Reading an antibody interface with flavin reductase

The target is a flavin reductase from Micromonospora, possibly just one domain of it: MRPRRAIPHVAMRPLWRCRNCGAEWPCQPARLSLLAEYEGNRVSLLVYLGALAIEAEGQLRQLNPDHEVDLYGRFTHWARAR

The starting design is an antibody Fv: VH: EVKLEESGGGLVQPGGSMKLSCAASGFDFSKYVMDWVRQSPEKGLEWVAEIQIESNNYAIHYAESVKGRFTVSRDDSKSSVYLQMNSLRAEDTGIYYCSGGFFAYWGQGTLVTVSA VL: QVVLTQSPGIMSASPGEKVTITCSASSSLSVHYWFQQKPGTSPKLWIYSESNLVSGVPARFRGSGSGTSYSLTISRMEAEDAATYYCQQIYYIPTTFGGGTKLEIK

Here is the predicted structure of the unmutated complex.
Amino acid sequence: MRPRRAIPHVAMRPLWRCRNCGAEWPCQPARLSLLAEYEGNRVSLLVYLGALAIEAEGQLRQLNPDHEVDLYGRFTHWARAR
Amino acid sequence: EVKLEESGGGLVQPGGSMKLSCAASGFDFSKYVMDWVRQSPEKGLEWVAEIQIESNNYAIHYAESVKGRFTVSRDDSKSSVYLQMNSLRAEDTGIYYCSGGFFAYWGQGTLVTVSA
Amino acid sequence: QVVLTQSPGIMSASPGEKVTITCSASSSLSVHYWFQQKPGTSPKLWIYSESNLVSGVPARFRGSGSGTSYSLTISRMEAEDAATYYCQQIYYIPTTFGGGTKLEIK
Repeated sequence: MRPRRAIPHVAMRPLWRCRNCGAEWPCQPARLSLLAEYEGNRVSLLVYLGALAIEAEGQLRQLNPDHEVDLYGRFTHWARAR
Repeated sequence: EVKLEESGGGLVQPGGSMKLSCAASGFDFSKYVMDWVRQSPEKGLEWVAEIQIESNNYAIHYAESVKGRFTVSRDDSKSSVYLQMNSLRAEDTGIYYCSGGFFAYWGQGTLVTVSA
Repeated sequence: QVVLTQSPGIMSASPGEKVTITCSASSSLSVHYWFQQKPGTSPKLWIYSESNLVSGVPARFRGSGSGTSYSLTISRMEAEDAATYYCQQIYYIPTTFGGGTKLEIK
């Protein structure tokens, strides 16, 4: 019997769905993990997420040309400080 | 346009070795997890190996049936992934596909025949 | 490893018939794919994350399911849909494929 491994909540490029839960990335566990990793540095997190949103838009458009999503909002809205 | 092109297949005797190559274009190769998948009439589609990207330290996983005999590697500067196959067996016979982006993209496949 | 059992292994359908292909998993899954393969070609990702159609896949295709039970449905069979369909789980390592369902046009 082989051991099972917990798969982290990471994005599957180019689909940008979570490898663990299948939800649109960033999923809730990934969001919590990123907030913890960037504690005290929200600006760096937002710059990082913005860069990822640009990458994801290109990849999703190449895979699904009719794809229409607010990826910038999806990637960043939950990370904005009040 | 995404392209994956496998090469290096052919006829080989049991116990022999062979190296497959897969050249990629049309996407940022260094961002994509790459896999090898093989297909035979008897076993259907069978995953062989995965190689992760730099941010995951190029972590590698193998199917149990090939561990210790096969080695996957990648060269991001050449947008290429490789499969070194040693100690080949008849059951390794099949079409070998290079696949990228968690199976979103596939090459055309290269035939490997292991026969005495 | 997780075993995926597809049913039926082979089936025929007339144009316009509804087609349902099933994939049963030995363990509960969160991430599941369907592929279409025609003779002489490589598999093509057809449905990802259970129900999302890849761009260019006709709207008559539908993916559904969760846990251990998944299905691919074609609302009205077309001749171009004749192919072999494979399910895949990528939640567990090693990732595994079903045995395939060969769909033929009558």

Nothing here is measured in a lab: structures and outcomes alike are computer predictions. Numbering runs sequentially along each chain. Binder residues carry VH or VL, and unlabelled residues are the target's.

The Fv sits across a target loop and a helix. VH CDR1 touches Arg13 and Pro14 in the loop and Glu55, Gln59 and Gln62 in the helix. VH CDR3 covers Met12, Pro14, Arg19 and Leu63, while VL runs along Leu15 to Cys21 and reaches Asn64. Each design is built on, and compared with, the best so far, called the parent sequence.

The first design, VH p.Tyr32Leu with VL p.Ser55Gly, is predicted to grip the target more firmly than the start. VH Leu32 gives up the tyrosine's packing on Pro14 and Gln59, which VH Phe27 takes over. In VL CDR2, serine rested against Asn64, whereas VL Gly55 hydrogen bonds with Leu63, backbone to backbone. That bond may help, though neither mutation is tested alone. Both carry forward.

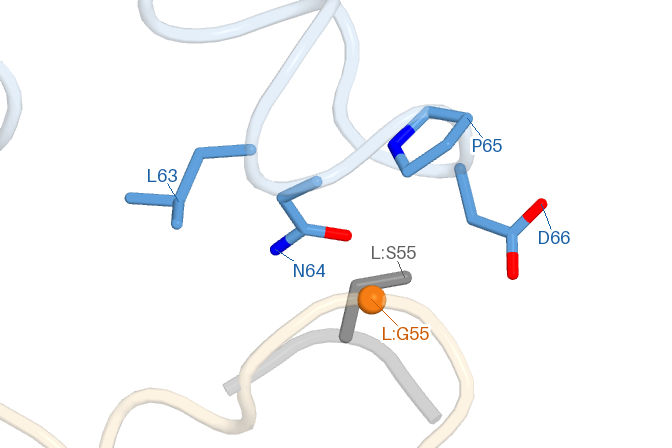
VL p.Ser55Gly beside Leu63, Asn64 and Pro65, with the old side chain gray, the new orange and the target blue. Each close-up shows one of several predicted models, with close polar atoms joined by dashes; the discussion ignores those that don't recur across predictions.

Combining VH p.Leu32Tyr with VL p.Asn52Lys ranks higher for predicted binding than the parent sequence. The restored ring regains Pro14 and Gln59. VL Asn52 only grazed Arg17, and the lysine finds no lasting partner. The pose shifts, bringing VL Tyr48 onto Leu63 and giving VL Ser30 a backbone hydrogen bond to Arg17, so the gain may be spread across the interface. Both mutations are kept.

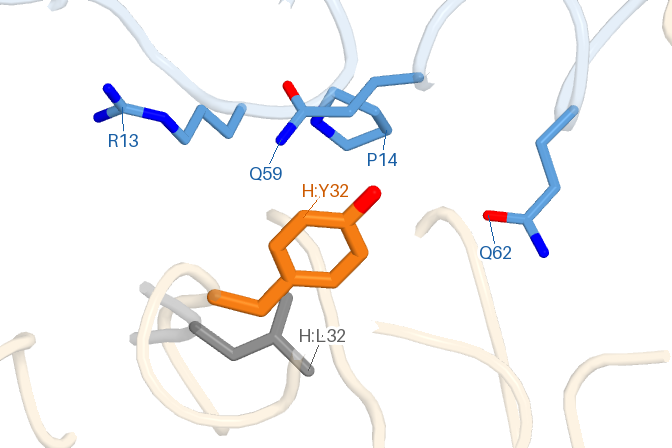
VH p.Leu32Tyr with Arg13, Pro14, Gln59 and Gln62.

After VL p.Gly55Asp and VL p.Tyr92Ala, predicted binding is far weaker. VL Gly55 was bonded to Leu63, and VL Tyr92 in CDR3 brushed Arg4. Aspartate might be costly to bury beside leucine, but the complex cannot be placed reliably, so the cause is unknown. The parent sequence stays.

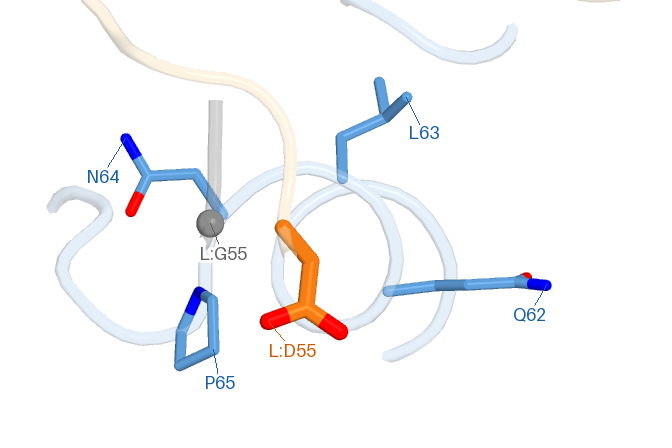
VL p.Gly55Asp with Gln62, Leu63, Asn64 and Pro65.

With VH p.Tyr105Asp and VL p.Leu53Pro, predicted affinity drops sharply. Aspartate abandons the tyrosine's packing on Leu63. VL Leu53 made a backbone hydrogen bond to Asn64, but proline, which has no amide hydrogen, merely skims Leu63 and Asn64. The pose moves and VH CDR1 loses contact with Gln59 and its bond to Gln62, suggesting this edge has loosened. Neither mutation is kept.

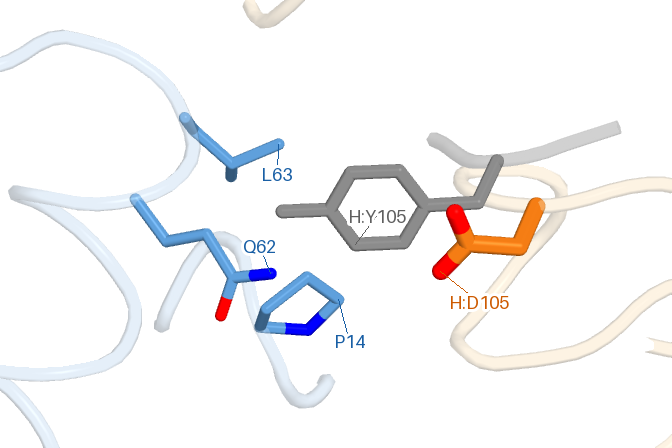
VH p.Tyr105Asp with Pro14, Gln62 and Leu63.

Set against the parent sequence, the design with VH p.Asn56Gln and VL p.Ile93Glu shows superior modelled binding. In VH CDR2, the longer glutamine reaches Val10, where asparagine had no stable contact. VL Ile93 was just within reach of Ile7 and Arg19. Glutamate forms salt bridges with Arg2 and Arg19, hydrogen bonds to the Arg2 backbone, and lies against Arg2 and Ile7. An acid suits this basic patch and plausibly contributes, although VH Glu50 loses its own bridge to Arg19. Both mutations join the parent sequence.

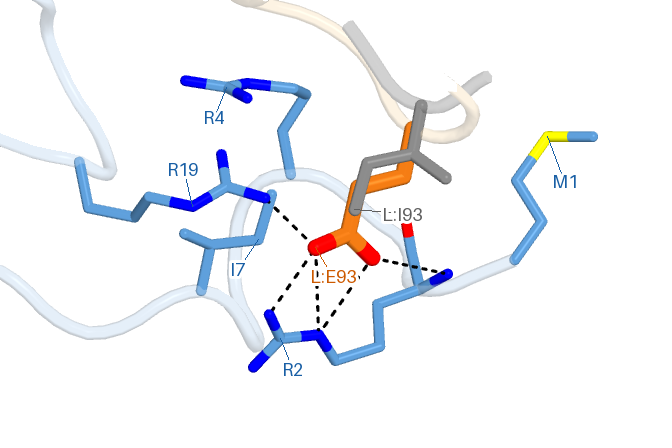
VL p.Ile93Glu with Met1, Arg2, Arg4, Ile7 and Arg19.

VH p.Phe102Ser with VL p.Thr95Ile appears to impair predicted binding severely. The phenylalanine lay against Met12 and Arg19, while serine reaches only Met12. VL position 95 has no persistent contact either way, and VL Glu93 loses packing and a hydrogen bond at Arg2. A ring offers methionine and arginine a broad surface, so its removal is the likelier cause. The design is dropped.

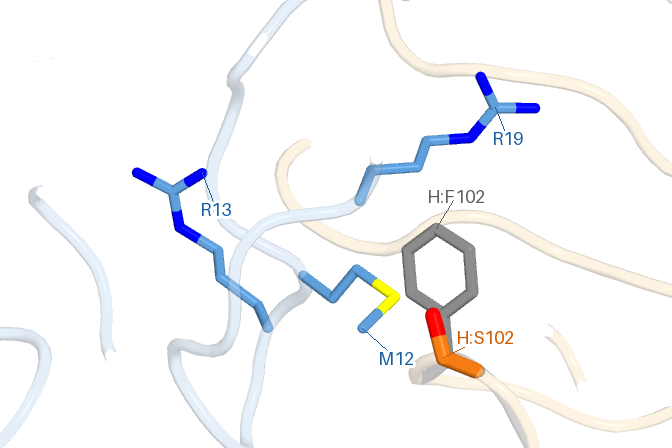
VH p.Phe102Ser with Met12, Arg13 and Arg19.

Pairing VH p.Val33Trp with VL p.Val31Ala yields a binder expected to grip much less firmly. Tryptophan reaches Arg19, which VH Val33 did not, but alanine lacks VL Val31's contact with Met12. VL Glu93 again slips at Arg2. Added bulk and lost nonpolar cover could each be responsible, and neither mutation carries forward.

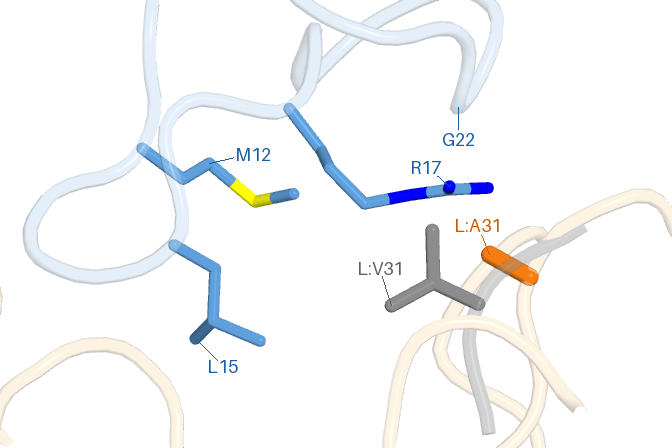
VL p.Val31Ala with Met12, Leu15, Arg17 and Gly22.

The design carrying VH p.Val33Trp and VH p.Phe102Ser ranks lower for predicted binding. Serine again keeps only Met12, while tryptophan leans on Val10 and Arg19. The loss is smaller than in the previous two designs, perhaps because the new ring partly replaces the old at Arg19, though the accompanying mutations also differ. The parent sequence is retained.

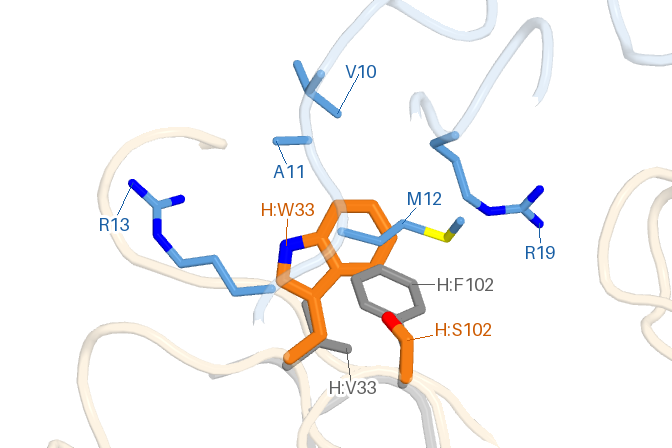
VH p.Phe102Ser and VH p.Val33Trp with Val10, Met12, Arg13 and Arg19.

Modelled binding after VH p.Gly101His and VL p.Tyr92Arg is much weaker. The CDR3 glycine lightly touched Arg13, Pro14 and Leu15. Histidine presses against Pro14 and Gln59 and hydrogen bonds to Gln62, but VH Tyr32 loses Pro14 and VH Gly26 loses its bond to Gln62. VL Arg92 gives up the tyrosine's contact with Arg4. Crowding and charge repulsion are both plausible, and the design is set aside.

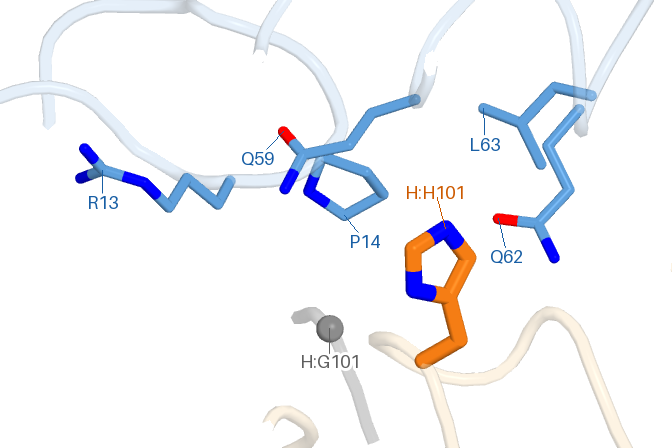
VH p.Gly101His with Arg13, Pro14, Gln59, Gln62 and Leu63.

For VL p.Tyr33Glu with VL p.Leu53Ile, predicted affinity falls steeply. Glutamate trades the CDR1 tyrosine's packing on Leu15 for a salt bridge with Arg17, while isoleucine preserves the backbone bond to Asn64. The pose shifts and VL Ser30 loses its bond to Arg17. The new charge pair apparently cannot repay the lost packing, so the parent sequence stands.

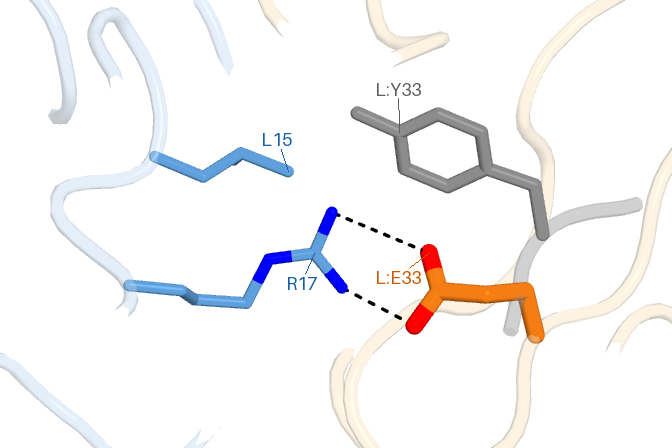
VL p.Tyr33Glu with Leu15 and Arg17.

The design with VL p.Tyr48Leu and VL p.Tyr91Gln has inferior computed binding. At framework position 48, leucine contacts Leu15 in place of Leu63. VL Tyr91 had a backbone bond to Arg4 and rested on Arg4 and Cys21, whereas glutamine only grazes Asn20 and Cys21. VL Ser30 and VL Ser49 also lose their bonds to Arg17, suggesting the disturbance spreads. Both mutations are discarded.

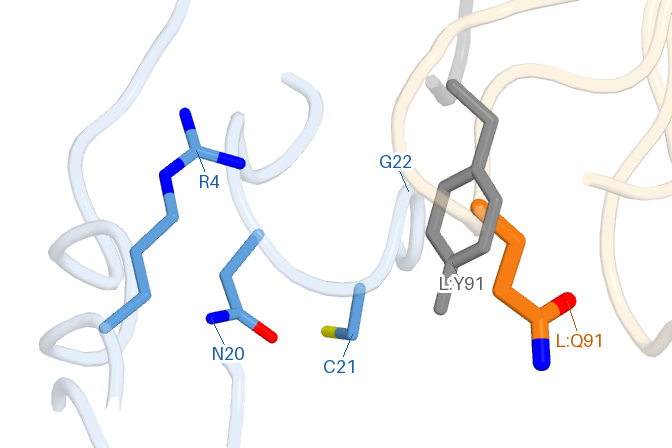
VL p.Tyr91Gln with Arg4, Asn20, Cys21 and Gly22.

VH p.Phe27Leu with VH p.Tyr32Phe appears to leave predicted binding about unchanged. VH Phe27 was only brushing Gln62, and leucine lets go. VH Phe32 keeps the tyrosine's contacts with Pro14 and Gln59 and adds Arg13, so the hydroxyl seems dispensable. With no gain, the parent sequence remains.

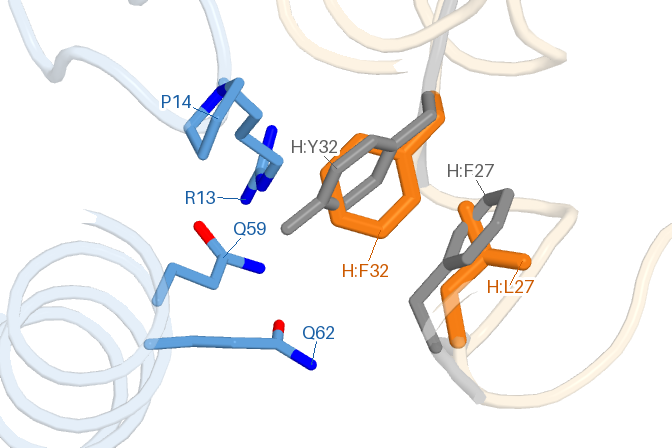
VH p.Tyr32Phe and VH p.Phe27Leu with Arg13, Pro14, Gln59 and Gln62.

Introducing VH p.Glu50Asp and VH p.Phe102Gly gives a binder predicted to hold far less firmly. VH Glu50 has no regular contact in the parent sequence, whereas glycine removes the ring on Met12 and Arg19 and may loosen CDR3. No trustworthy pose emerges to check that explanation, and the design is dropped.

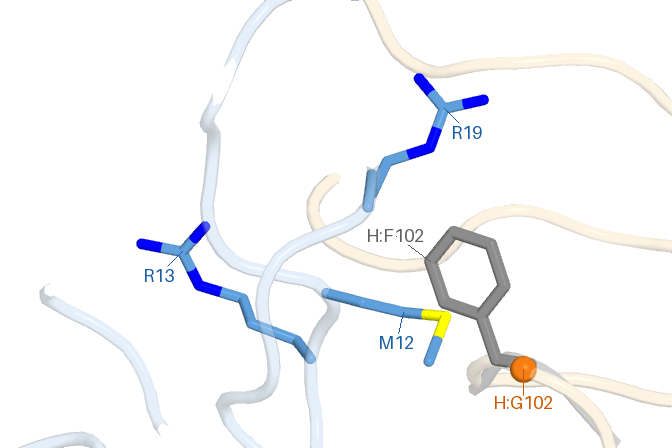
VH p.Phe102Gly with Met12, Arg13 and Arg19.

VL p.Ile90Val with VL p.Tyr91Leu ranks about level with the parent sequence for predicted binding. Valine loses the isoleucine's contact with Met12. VL Leu91 leaves Arg4 and Cys21 to settle on Met12 and Arg19, with a backbone bond to Arg19. This may offset the losses, which include VL Glu93's bridge to Arg2. Neither mutation is adopted.

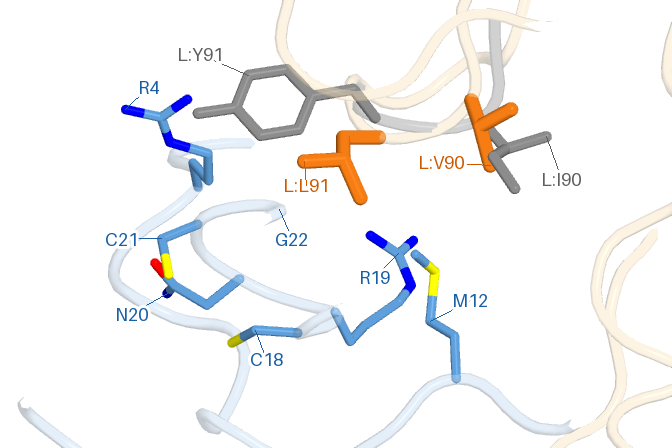
VL p.Tyr91Leu and VL p.Ile90Val with Arg4, Met12, Arg19, Asn20 and Cys21.

Following VH p.Tyr32Asp and VH p.Phe102Pro, expected binding is far weaker. The pair removes the rings on Pro14 and Gln59 and on Met12 and Arg19. Aspartate offers little nonpolar surface and proline restricts the backbone, but the modelled complex is too uncertain to assign a cause. The parent sequence is unchanged.

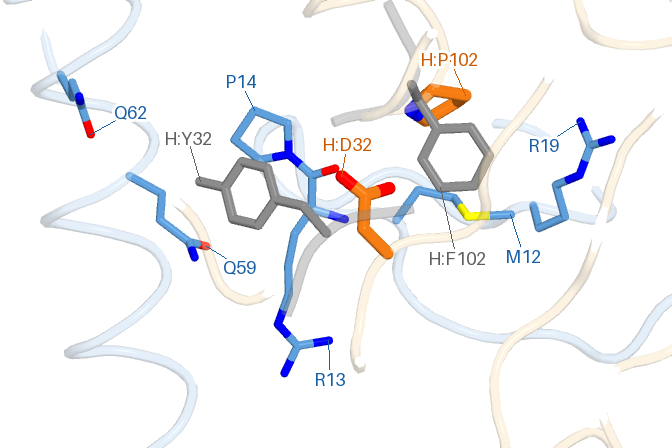
VH p.Phe102Pro and VH p.Tyr32Asp with Met12, Pro14, Arg19 and Gln59.

With VH p.Phe102Lys and VL p.Gly55Phe, computed affinity goes down heavily. Lysine retains Met12 but loses Arg19, whose charge may repel it. VL Phe55 keeps the backbone bond with Leu63, so that bond does not require glycine, and adds packing on Gln62, Leu63 and Pro65. Meanwhile VH Val2 and VH Gly26 lose Gln62, hinting at crowding. Neither mutation is kept.

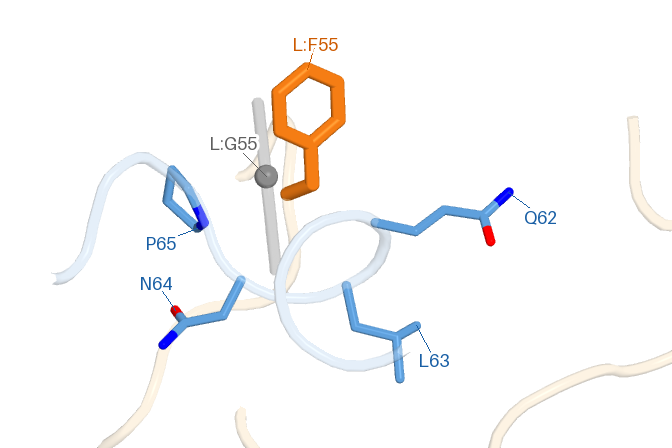
VL p.Gly55Phe with Gln62, Leu63, Asn64 and Pro65.

Compared with the parent sequence, VH p.Tyr105Asn with VL p.Tyr48Leu gives markedly inferior predicted binding. Both tyrosines rested on Leu63. Asparagine finds no lasting contact and leucine turns to Leu15. The pose shifts and VH contacts with Gln62 are lost, consistent with the rings jointly steadying the helix end. The design is set aside.

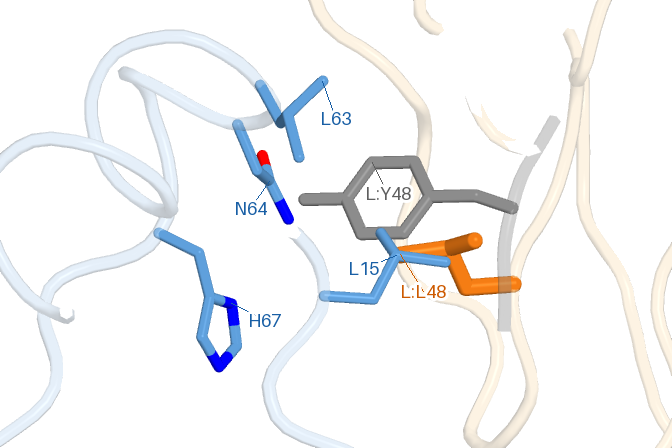
VL p.Tyr48Leu with Leu15, Leu63, Asn64 and His67.

VL p.Tyr48Thr with VL p.Ser49Gln appears to impair modelled binding. Threonine, like leucine, contacts Leu15 instead of Leu63, probably for lack of reach. Glutamine loses the serine's hydrogen bond to Arg17 and only skims Arg17 and Gly22. The VL Leu53 bond to Asn64 also goes, and the parent sequence stays.

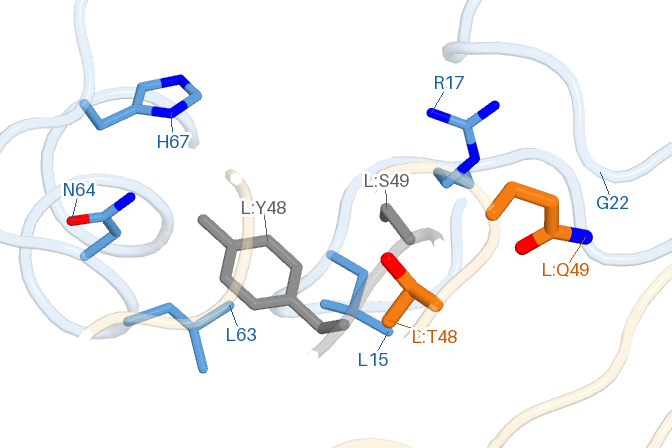
VL p.Tyr48Thr and VL p.Ser49Gln with Leu15, Arg17, Leu63 and Asn64.

The best design overall carries VH p.Asn56Gln, VL p.Asn52Lys, VL p.Ser55Gly and VL p.Ile93Glu. It is predicted to bind far better than the start, with a confidently modelled interface.

Its sequence is: VH: EVKLEESGGGLVQPGGSMKLSCAASGFDFSKYVMDWVRQSPEKGLEWVAEIQIESQNYAIHYAESVKGRFTVSRDDSKSSVYLQMNSLRAEDTGIYYCSGGFFAYWGQGTLVTVSA VL: QVVLTQSPGIMSASPGEKVTITCSASSSLSVHYWFQQKPGTSPKLWIYSESKLVGGVPARFRGSGSGTSYSLTISRMEAEDAATYYCQQIYYEPTTFGGGTKLEIK

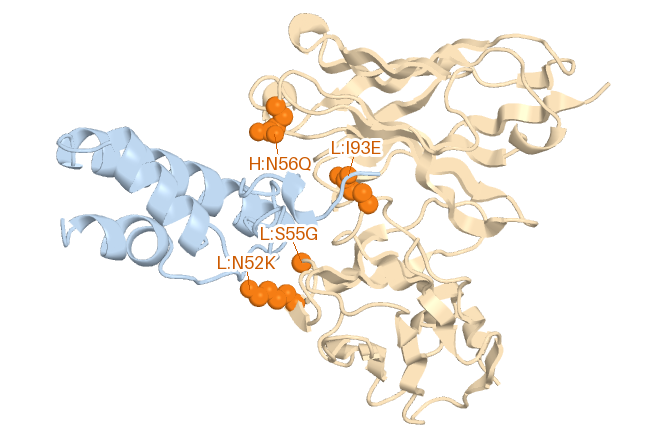
The final complex, with the target pale blue, the binder pale orange and side chains that differ from the start as orange spheres.

Since mutations always come in pairs, each position's role is an inference. The predictions favor aromatic cover for the target's nonpolar spots: VH Phe102 on Met12 and Arg19, VH Tyr105 and VL Tyr48 on Leu63, VL Tyr33 on Leu15, and tyrosine or phenylalanine at VH 32 on Pro14 and Gln59. Nonpolar side chains at VL 31 and at VL 90 or 91 help cover Met12.

Around that core, they favor glutamate at VL 93 near Arg2 and Arg19, glutamine at VH 56 beside Val10, and serine at VL 49 for Arg17, which VL Glu50 also bridges. Glycine at VL 55 and a non-proline residue at VL 53 suit the backbone bonds to Leu63 and Asn64.

They disfavor replacing the core rings with small or charged residues, even to gain a salt bridge, adding bulk at VH 33, VH 101 or VL 55, and placing positive charge at VH 102 or VL 92, next to the target's arginines.